# A helical minibinder against ribosomal protein eS24

The starting design was a 64-residue minibinder that rested its second and third helices, and the loop between them, against small ribosomal subunit protein eS24 from a Candidatus Woesearchaeota archaeon. All structures and binding effects here are computed estimates that experiments would have to confirm.

Target sequence: MEIGKLKEIEMPLLARKRIKFDLEHPGSSTPSKQALKEEIAKKYGTKPELVAIRHIYTRFGLQKAKVIANIYEDEKTLKYLEPPKGKKSEPKKAAK

Starting binder: SPDRRMRMRMLARFRRDLRRFPPEIAREATEEIMKVIADPDISLRDIGRDMMDILLILDKEYGQ

Predicted complex (target, then binder):
């Protein structure tokens, strides 16, 4: 797959970088989120666990997509800001 | 446009919420969110999420 028209927004208060790019995937279906995380991590020299995919906009019958993602500096911030819906990111500190 | 008006309304609310933090931090947060607001490819929902993300982090670092 090929990445084009890459744009970046630094978000230092959130310890992350926002990226937006065009993706071409000739000869294959639209890549999975995991495949995209791995490709982005390779490009930026980081881990897939530090990449969060926000959106994949596809076009019907085309082998092109637009991707919006965040790349975090640490996994704790990612897990804090990118939780699944339905659970508050409230620490439950027991007396341990 | 209705989208632009909504973005500005959200910004005004965000700036009000930032008043509880030190002025220089509030300025940095505003400058950061303005980059997101200026990008037409980022939806109102995503702008709101980014604003909440900033407030959550700032509450953790500067919360009273």
């Amino acid at each position: 797959m090929e990445i084009g028209k890459l744009k970046e927004i630094e978000m230092p208060l959130l310890a992350r970088k926002r990226i937006k790019f065009d993706l071409e995937h000739p000869g294959s279906s639209t890549p999975s989120k995991q495949a995209l995380k791995e490709e982005i991590a390779k490009k930026y020299g980081t881990k897939p666990e530090l990449v969060a995919i926000r959106h994949i906009y596809t076009r019907f019958g085309l082998q092109k997509a637009k991707v919006i993602a965040n790349i975090y500096e640490d996994e704790k911030t990612l897990k804090y800001l990118e939780p699944p819906k339905g659970k508050k990111s409230e620490p439950k500190k027991a007396a341990k | 446009s209705p989208d632009r008006r909504m973005r500005m309304r959200m910004l005004a609310r965000f700036r009000r919420d930032l008043r509880r933090f030190p002025p220089e931090i509030a300025r940095e947060a505003t400058e950061e969110i303005m980059k997101v607001i200026a990008d037409p490819d980022i939806s109102l929902r995503d702008i709101g999420r980014d604003m909440m993300d900033i407030l959550l982090i700032l509450d953790k670092e500067y919360g009273q």

Binder helix 2 lay beside the target's Ile9, Met11 and Leu13, and the loop faced its Lys20 and Lys66. Helix 3 met both a basic patch (target Arg16, Arg18 and Arg54) and a hydrophobic one (target Leu14, Tyr80 and Leu81).

Each mutant was built on, and compared with, the best design so far, called the reference. Swaps were always in the binder, and the partners named for them belong to the target.

## Helix 3 and its surroundings

The first mutant changed isoleucine 54, which rested against target Leu14, to tyrosine. It was predicted to bind far less well than the reference. No reliable docking emerged, so there were no contacts to show why.

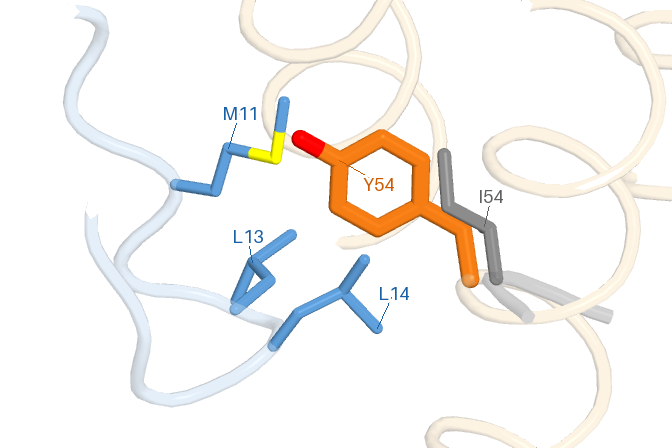
Isoleucine 54 to tyrosine near target Met11, Leu13 and Leu14, with the old side chain gray, the new one orange and target residues blue. Each close-up shows one of several predicted models, with close polar atoms joined by dashes; only those that persist from model to model count as bonds in the text.

Next came glutamate 32 to aspartate, aspartate 41 to glutamate and aspartate 50 to tyrosine. Glu32 had touched target Met11 and Leu13, hydrogen-bonding to the latter's backbone. Asp41 had formed salt bridges with Lys20 and Lys66, and Asp50 with Arg16, Arg18 and Arg54. The swaps sharply lowered predicted affinity, and the binder found no dependable placement. Removing an acid from among arginines was a plausible cause, though not an isolated one.

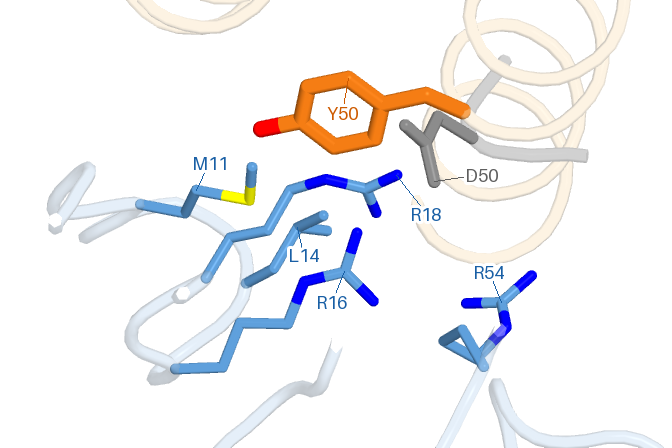
Aspartate 50 to tyrosine, with target Arg16, Arg18 and Arg54.

The binder was then modified by aspartate 39 to isoleucine and leucine 56 to isoleucine. Asp39 had paired with target Lys20, while Leu56 only grazed Tyr80. Predicted affinity fell. Ile39 reached Ile9 and Ile56 settled against Tyr80, but these nonpolar contacts apparently did not repay the lost salt bridge.

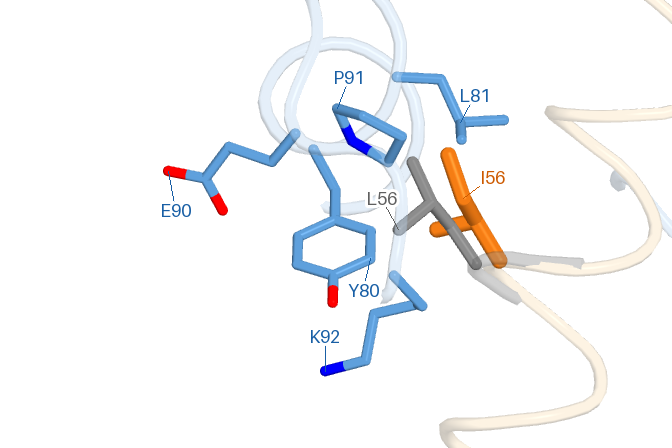
Leucine 56 to isoleucine, with target Tyr80 and Leu81.

Another mutant combined alanine 29 to arginine, aspartate 53 to glutamate and isoleucine 57 to tyrosine. Ala29 had brushed target Leu13, Asp53 had bridged to Arg16 and Arg54 beside Leu14 and Leu81, and Ile57 had nestled among Leu14, Tyr80 and Leu81. It fell far short of the reference in modelled binding, with no trustworthy arrangement. Every swap added bulk, so crowding was possible.

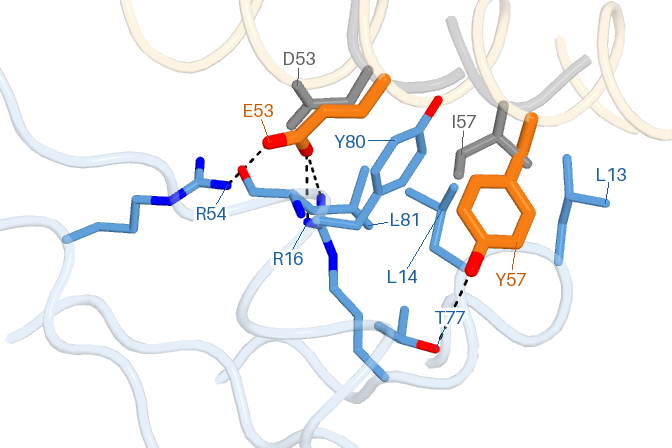
Aspartate 53 to glutamate and isoleucine 57 to tyrosine, with target Leu14, Arg16, Arg54, Tyr80 and Leu81.

## Helix 2 and the hydrophobic patch

Lysine 35 to arginine was paired with leucine 56 to arginine, at positions that had leaned on target Ile9 and skimmed Tyr80, respectively. The pair raised predicted affinity, and this mutant became the reference. Arg35 hydrogen-bonded to the backbone of Glu10, while Arg56 lay against Tyr80 and bonded to its backbone. Binder Arg49 also gained a backbone bond to Leu81. Arginine's long reach and hydrogen-bond donors probably suited these exposed carbonyls, though neither swap was tried alone.

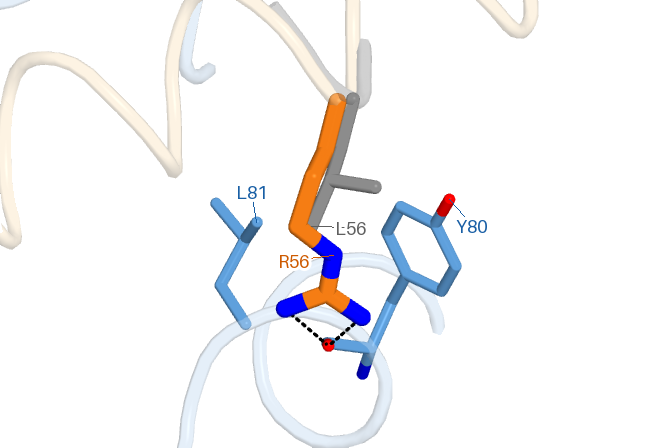
Leucine 56 to arginine, with target Tyr80 and Leu81.

The next swaps were glutamate 32 to tryptophan and aspartate 50 to tyrosine. Glu32 had held the target's Leu13 backbone, and Asp50 had sat by Met11, paired with the basic patch. Computed affinity dropped steeply, and no convincing complex formed. Aromatic rings presumably could not stand in for these polar anchors.

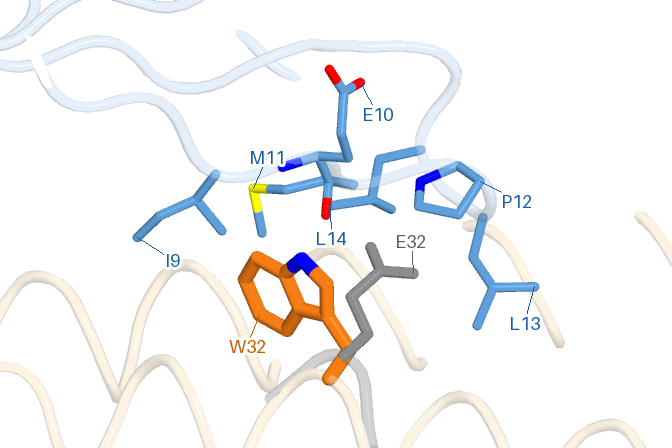
Glutamate 32 to tryptophan, overlaid on the reference's pose beside target Met11, Pro12 and Leu13.

Isoleucine 54 to tyrosine was then made in the current reference, where Ile54 still touched target Leu14. This mutant outperformed the reference in predicted binding and replaced it. The ring covered both Leu13 and Leu14, and that broader hydrophobic contact probably helped. Binder Glu32 gained Pro12, Arg35 traded its backbone bond for contact with Ile9, and Asp50 and Asp53 slipped off Met11 and Leu14, respectively. The same swap had fared badly in the starting design, so its value seemed to depend on the new arginines, for reasons the contacts did not reveal.

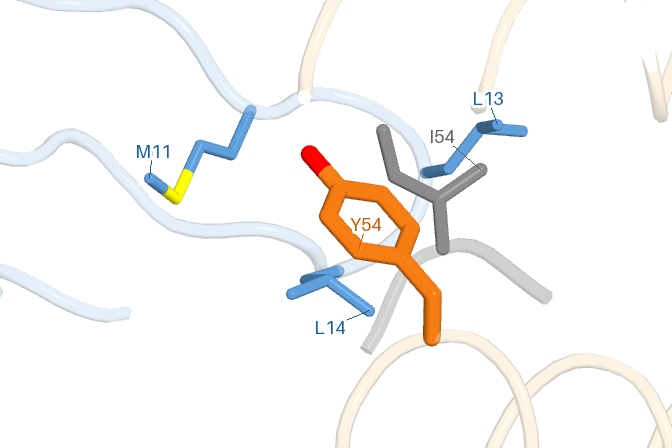
Isoleucine 54 to tyrosine, with target Met11, Leu13 and Leu14.

Lysine 60, which lay along target Tyr80, was swapped to arginine. Predicted affinity stayed about the same, and the reference stood. Arg60 kept that contact and binder Val36 drew closer to Ile9. Either long, basic side chain seemed able to lie against the ring.

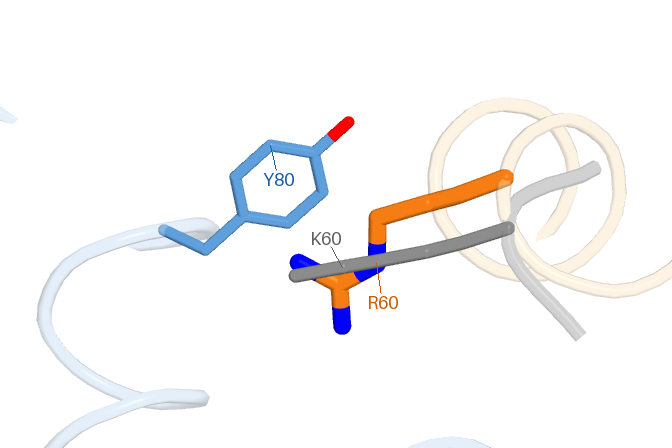
Lysine 60 to arginine, with target Tyr80.

The binder next received alanine 29 to glutamate, at the fringe of target Leu13, and aspartate 50 to glutamine, at the basic patch. Its expected affinity plunged, leaving no credible binding geometry. Glutamine can hydrogen-bond but cannot form salt bridges, which suggested that charge mattered at position 50, although Glu29 may have contributed.

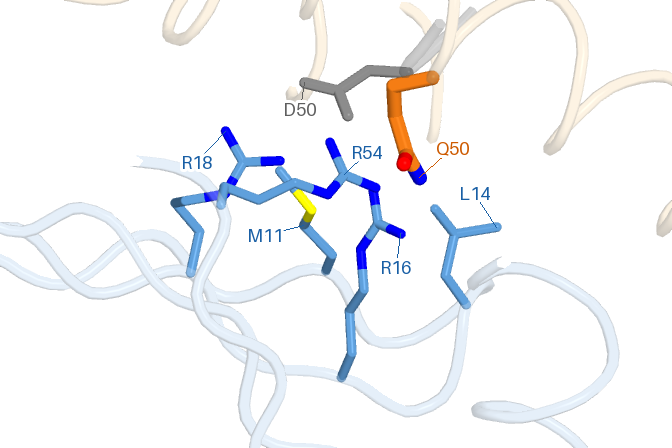
Aspartate 50 to glutamine, overlaid on the reference's pose beside target Arg16, Arg18 and Arg54.

A further mutant carried arginine 35 to lysine, valine 36 to histidine and tyrosine 54 to phenylalanine. Arg35 had touched target Ile9, Val36 had loosely approached Ile9, Met11 and Arg18, and Tyr54 had covered Leu13 and Leu14. It was predicted to bind much more weakly than the reference. Yet Lys35 kept Ile9, His36 closed in on its neighbours, and Phe54 added Met11. The contacts did not explain the loss, a reminder that touching more need not mean fitting better.

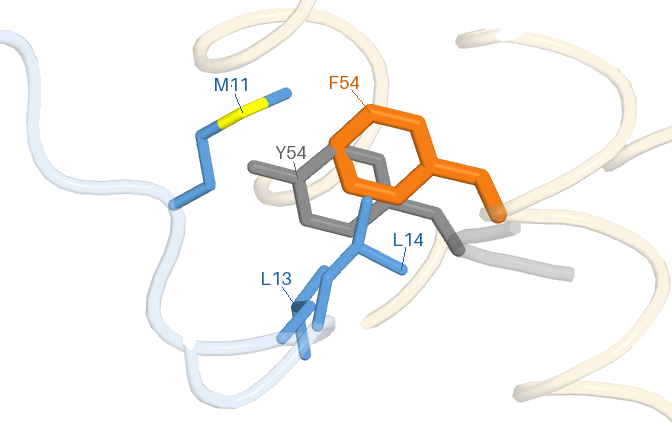
Tyrosine 54 to phenylalanine, with target Met11, Leu13 and Leu14.

Glutamate 28 to glutamine, just within reach of target Leu13, was tried with lysine 60 to arginine, beside Tyr80. Modelled affinity was essentially unchanged, so neither was kept. Gln28 met Leu13 more fully and Arg60 stayed on Tyr80, suggesting tolerant positions at the rim.

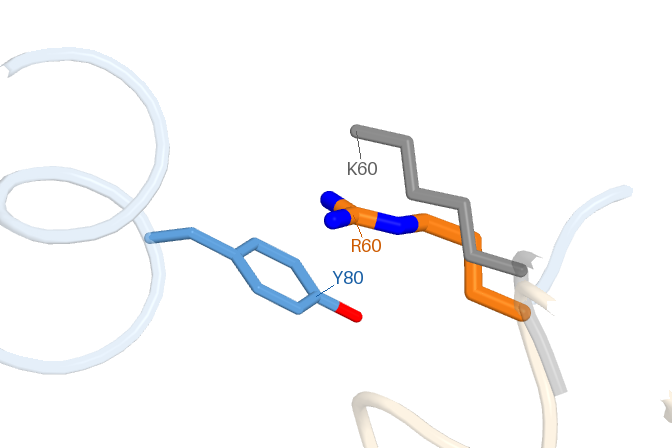
Lysine 60 to arginine, with target Tyr80.

## The basic patch and its flanks

Arginine 35 to lysine was next combined with aspartate 53 to tyrosine. Arg35 had rested on target Ile9, and Asp53 had touched Leu81 while pairing with Arg16 and Arg54. Predicted affinity fell a long way. Lys35 retained Ile9 and Tyr53 bonded to the Leu81 backbone, but the salt bridges at position 53 vanished, and target Arg54 also switched from binder Asp50 to Asp46. Disrupting this charged network was a likely cost, though Lys35 could have shared the blame.

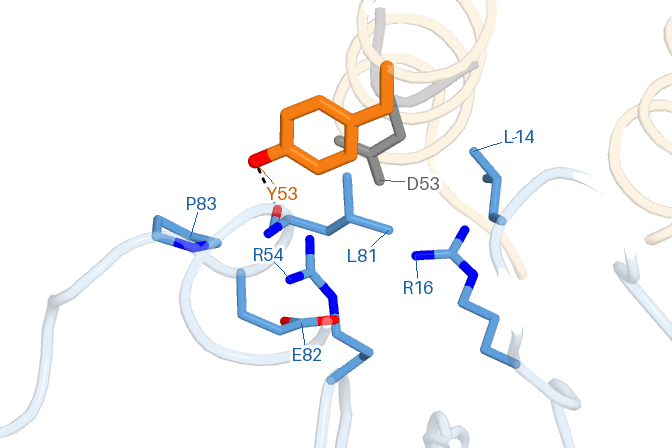
Aspartate 53 to tyrosine, with target Arg16, Arg54 and Leu81.

The following mutant took arginine 35 to tyrosine, next to target Ile9, and tyrosine 54 to isoleucine, over Leu13 and Leu14. It trailed the reference badly in computed binding. Tyr35 still met Ile9 and binder Asp46 gained a hydrogen bond to target Tyr57, but Ile54 reached only Leu14. Uncovering Leu13 probably hurt, and losing Arg35 may have too.

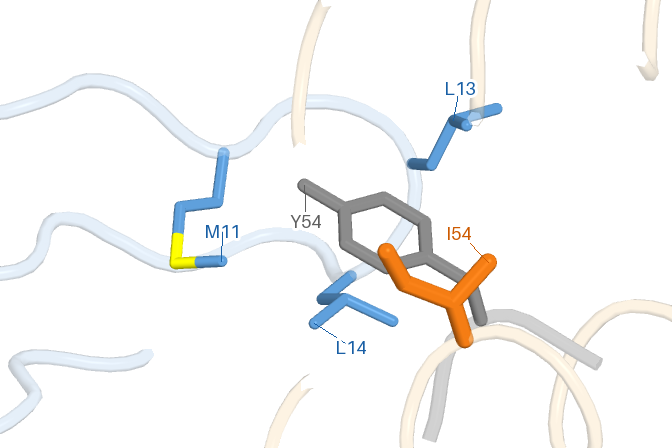
Tyrosine 54 to isoleucine, with target Met11, Leu13 and Leu14.

Glutamate 28 to glutamine, aspartate 41 to glutamine and arginine 49 to glutamate came together. Glu28 had skirted target Leu13, Asp41 had paired with Lys20 and Lys66, and Arg49 had pressed against the like-charged Arg54. The swaps raised predicted affinity, giving a new reference. Gln28 met Leu13, while Gln41 stayed against Lys20 and hydrogen-bonded to Lys66 through the backbone. Glu49 took over the Arg54 salt bridge from binder Asp50 and bonded to His55. Binder Asp46 moved from His55 to target Tyr57, and binder Arg45 came to rest on His55. Turning repulsion into attraction at position 49 was the likeliest benefit, though it was not tested alone.

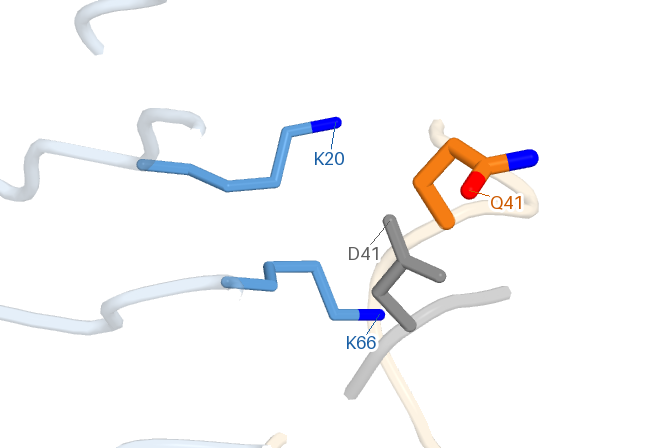
Aspartate 41 to glutamine, with target Lys20 and Lys66.

Glutamate 32 to lysine altered the residue that lay along target Met11, Pro12 and Leu13 and bonded to the Leu13 backbone. Predicted affinity collapsed, and the binder's placement became uncertain. A carboxylate can accept a hydrogen bond from a backbone NH, whereas lysine's ammonium group cannot. This lone swap suggested a specific need for glutamate, consistent with the earlier mutants carrying the shorter aspartate or bulky tryptophan.

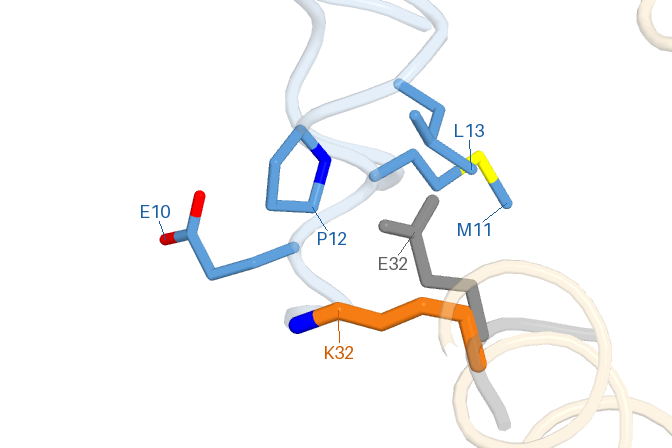
Glutamate 32 to lysine, overlaid on the reference's pose beside target Met11, Pro12 and Leu13.

## Along helix 3 and the loop

Aspartate 46 to methionine accompanied tyrosine 54 to methionine. Asp46 had hydrogen-bonded to target Tyr57 beside Ile68, and Tyr54 had spanned Leu13 and Leu14. This mutant underperformed the reference in predicted binding. Met54 kept both leucines, while Met46 touched His55 and Ile68 but lost Tyr57. Binder Gln41 lost its bond to Lys66, and binder Lys60 neared the like-charged target Lys76. Fewer hydrogen bonds, or a flexible chain replacing a ring, could have been responsible.

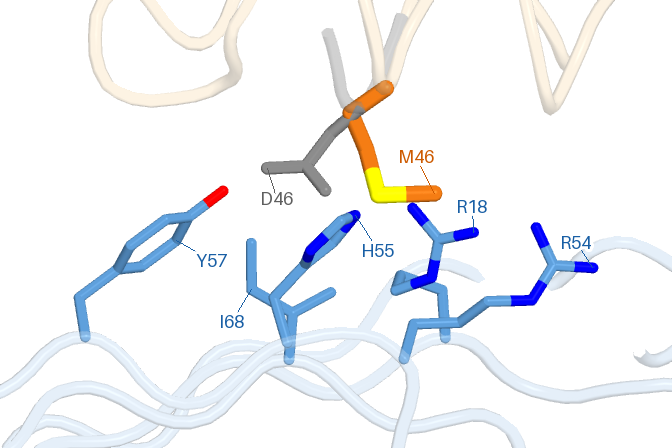
Aspartate 46 to methionine, with target His55, Tyr57 and Ile68.

Proline 2 to alanine, arginine 56 to alanine and lysine 60 to arginine followed. Pro2 had no lasting target contact, Arg56 had bonded to the target's Tyr80 backbone, and Lys60 had lain against that residue. Expected affinity was about level, and the reference remained. Ala2 stayed clear, Ala56 only brushed Tyr80 and Leu81, and Arg60 held Tyr80. Binder Asp50 regained Arg54, while binder Glu49 and Met52 reached Pro84 and Gly86. The Arg56 bond was apparently either dispensable here or offset by these gains.

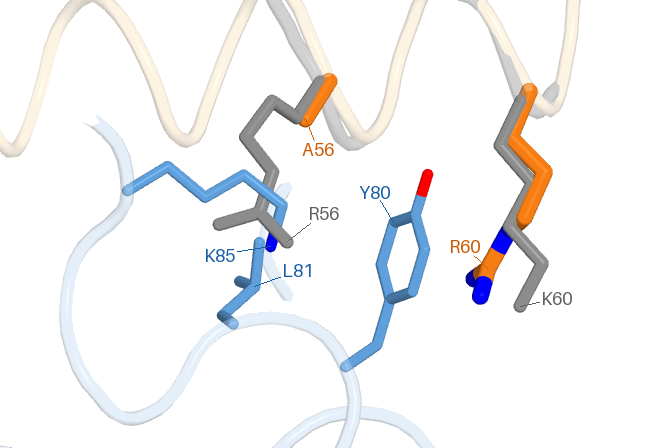
Arginine 56 to alanine and lysine 60 to arginine, with target Tyr80, Leu81 and Lys85.

Glutamine 41 to leucine was joined by isoleucine 57 to arginine. Gln41 had contacted target Lys20 and Lys66, and Ile57 had sat among Leu14, Tyr80 and Leu81. Predicted affinity held steady, and the swaps were not kept. Leu41 preserved the backbone bond to Lys66, which plausibly needed no particular side chain. Arg57 kept Leu14 and hydrogen-bonded to Thr77, perhaps compensating for leaving Tyr80 and Leu81.

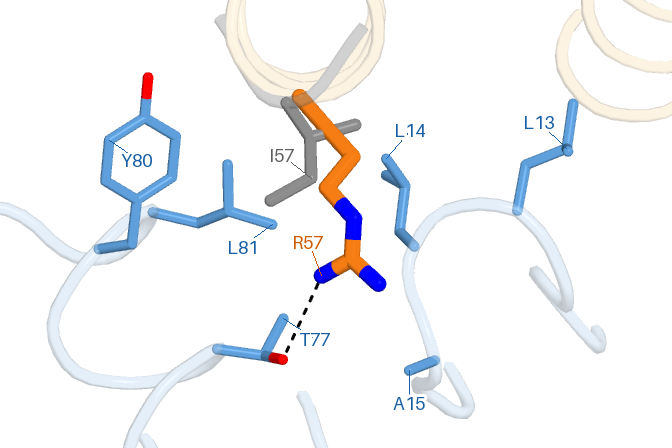
Isoleucine 57 to arginine, with target Leu14, Thr77, Tyr80 and Leu81.

## The interface as a whole

The best design overall carried Gln28, Arg35, Gln41, Glu49, Tyr54 and Arg56. It was predicted to bind far better than the starting design, through a confidently modelled interface.

Final binder: SPDRRMRMRMLARFRRDLRRFPPEIARQATEEIMRVIADPQISLRDIGEDMMDYLRILDKEYGQ

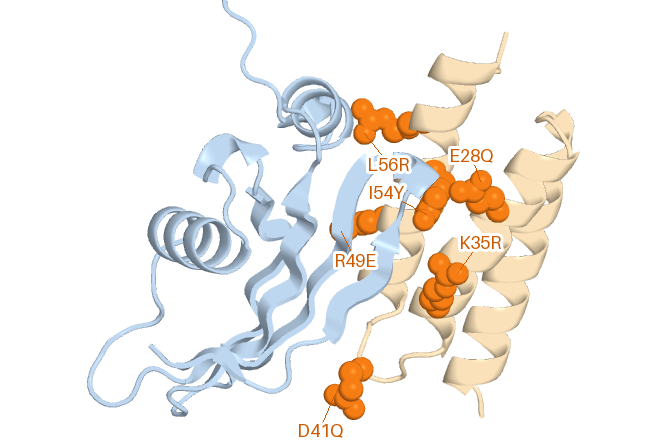
The final complex, with the target pale blue, the binder pale orange and side chains that differ from the start as orange spheres.

The predictions favored acids facing the target's basic patch: binder Glu49 toward Arg54, Asp50 toward Arg16 and Arg18, and Asp53 toward Arg16 and Arg54. They also favored binder Glu32 at the target's Leu13 backbone, Asp39 by Lys20 and Asp46 by Tyr57. On the hydrophobic surface, they preferred binder Tyr54 across target Leu13 and Leu14, but only once Arg35 and Arg56 had arrived. Every later mutant lacking Arg35 fared much worse, although each held other swaps.

Binder positions 28, 41, 56, 57 and 60 appeared more forgiving, with long side chains suiting the area around target Tyr80. The predictions argued against reversing the charge at position 32 and, from combined swaps, against neutral or aromatic residues at 50 and 53, a positive charge facing target Arg54, and trading polar anchors for extra nonpolar contact.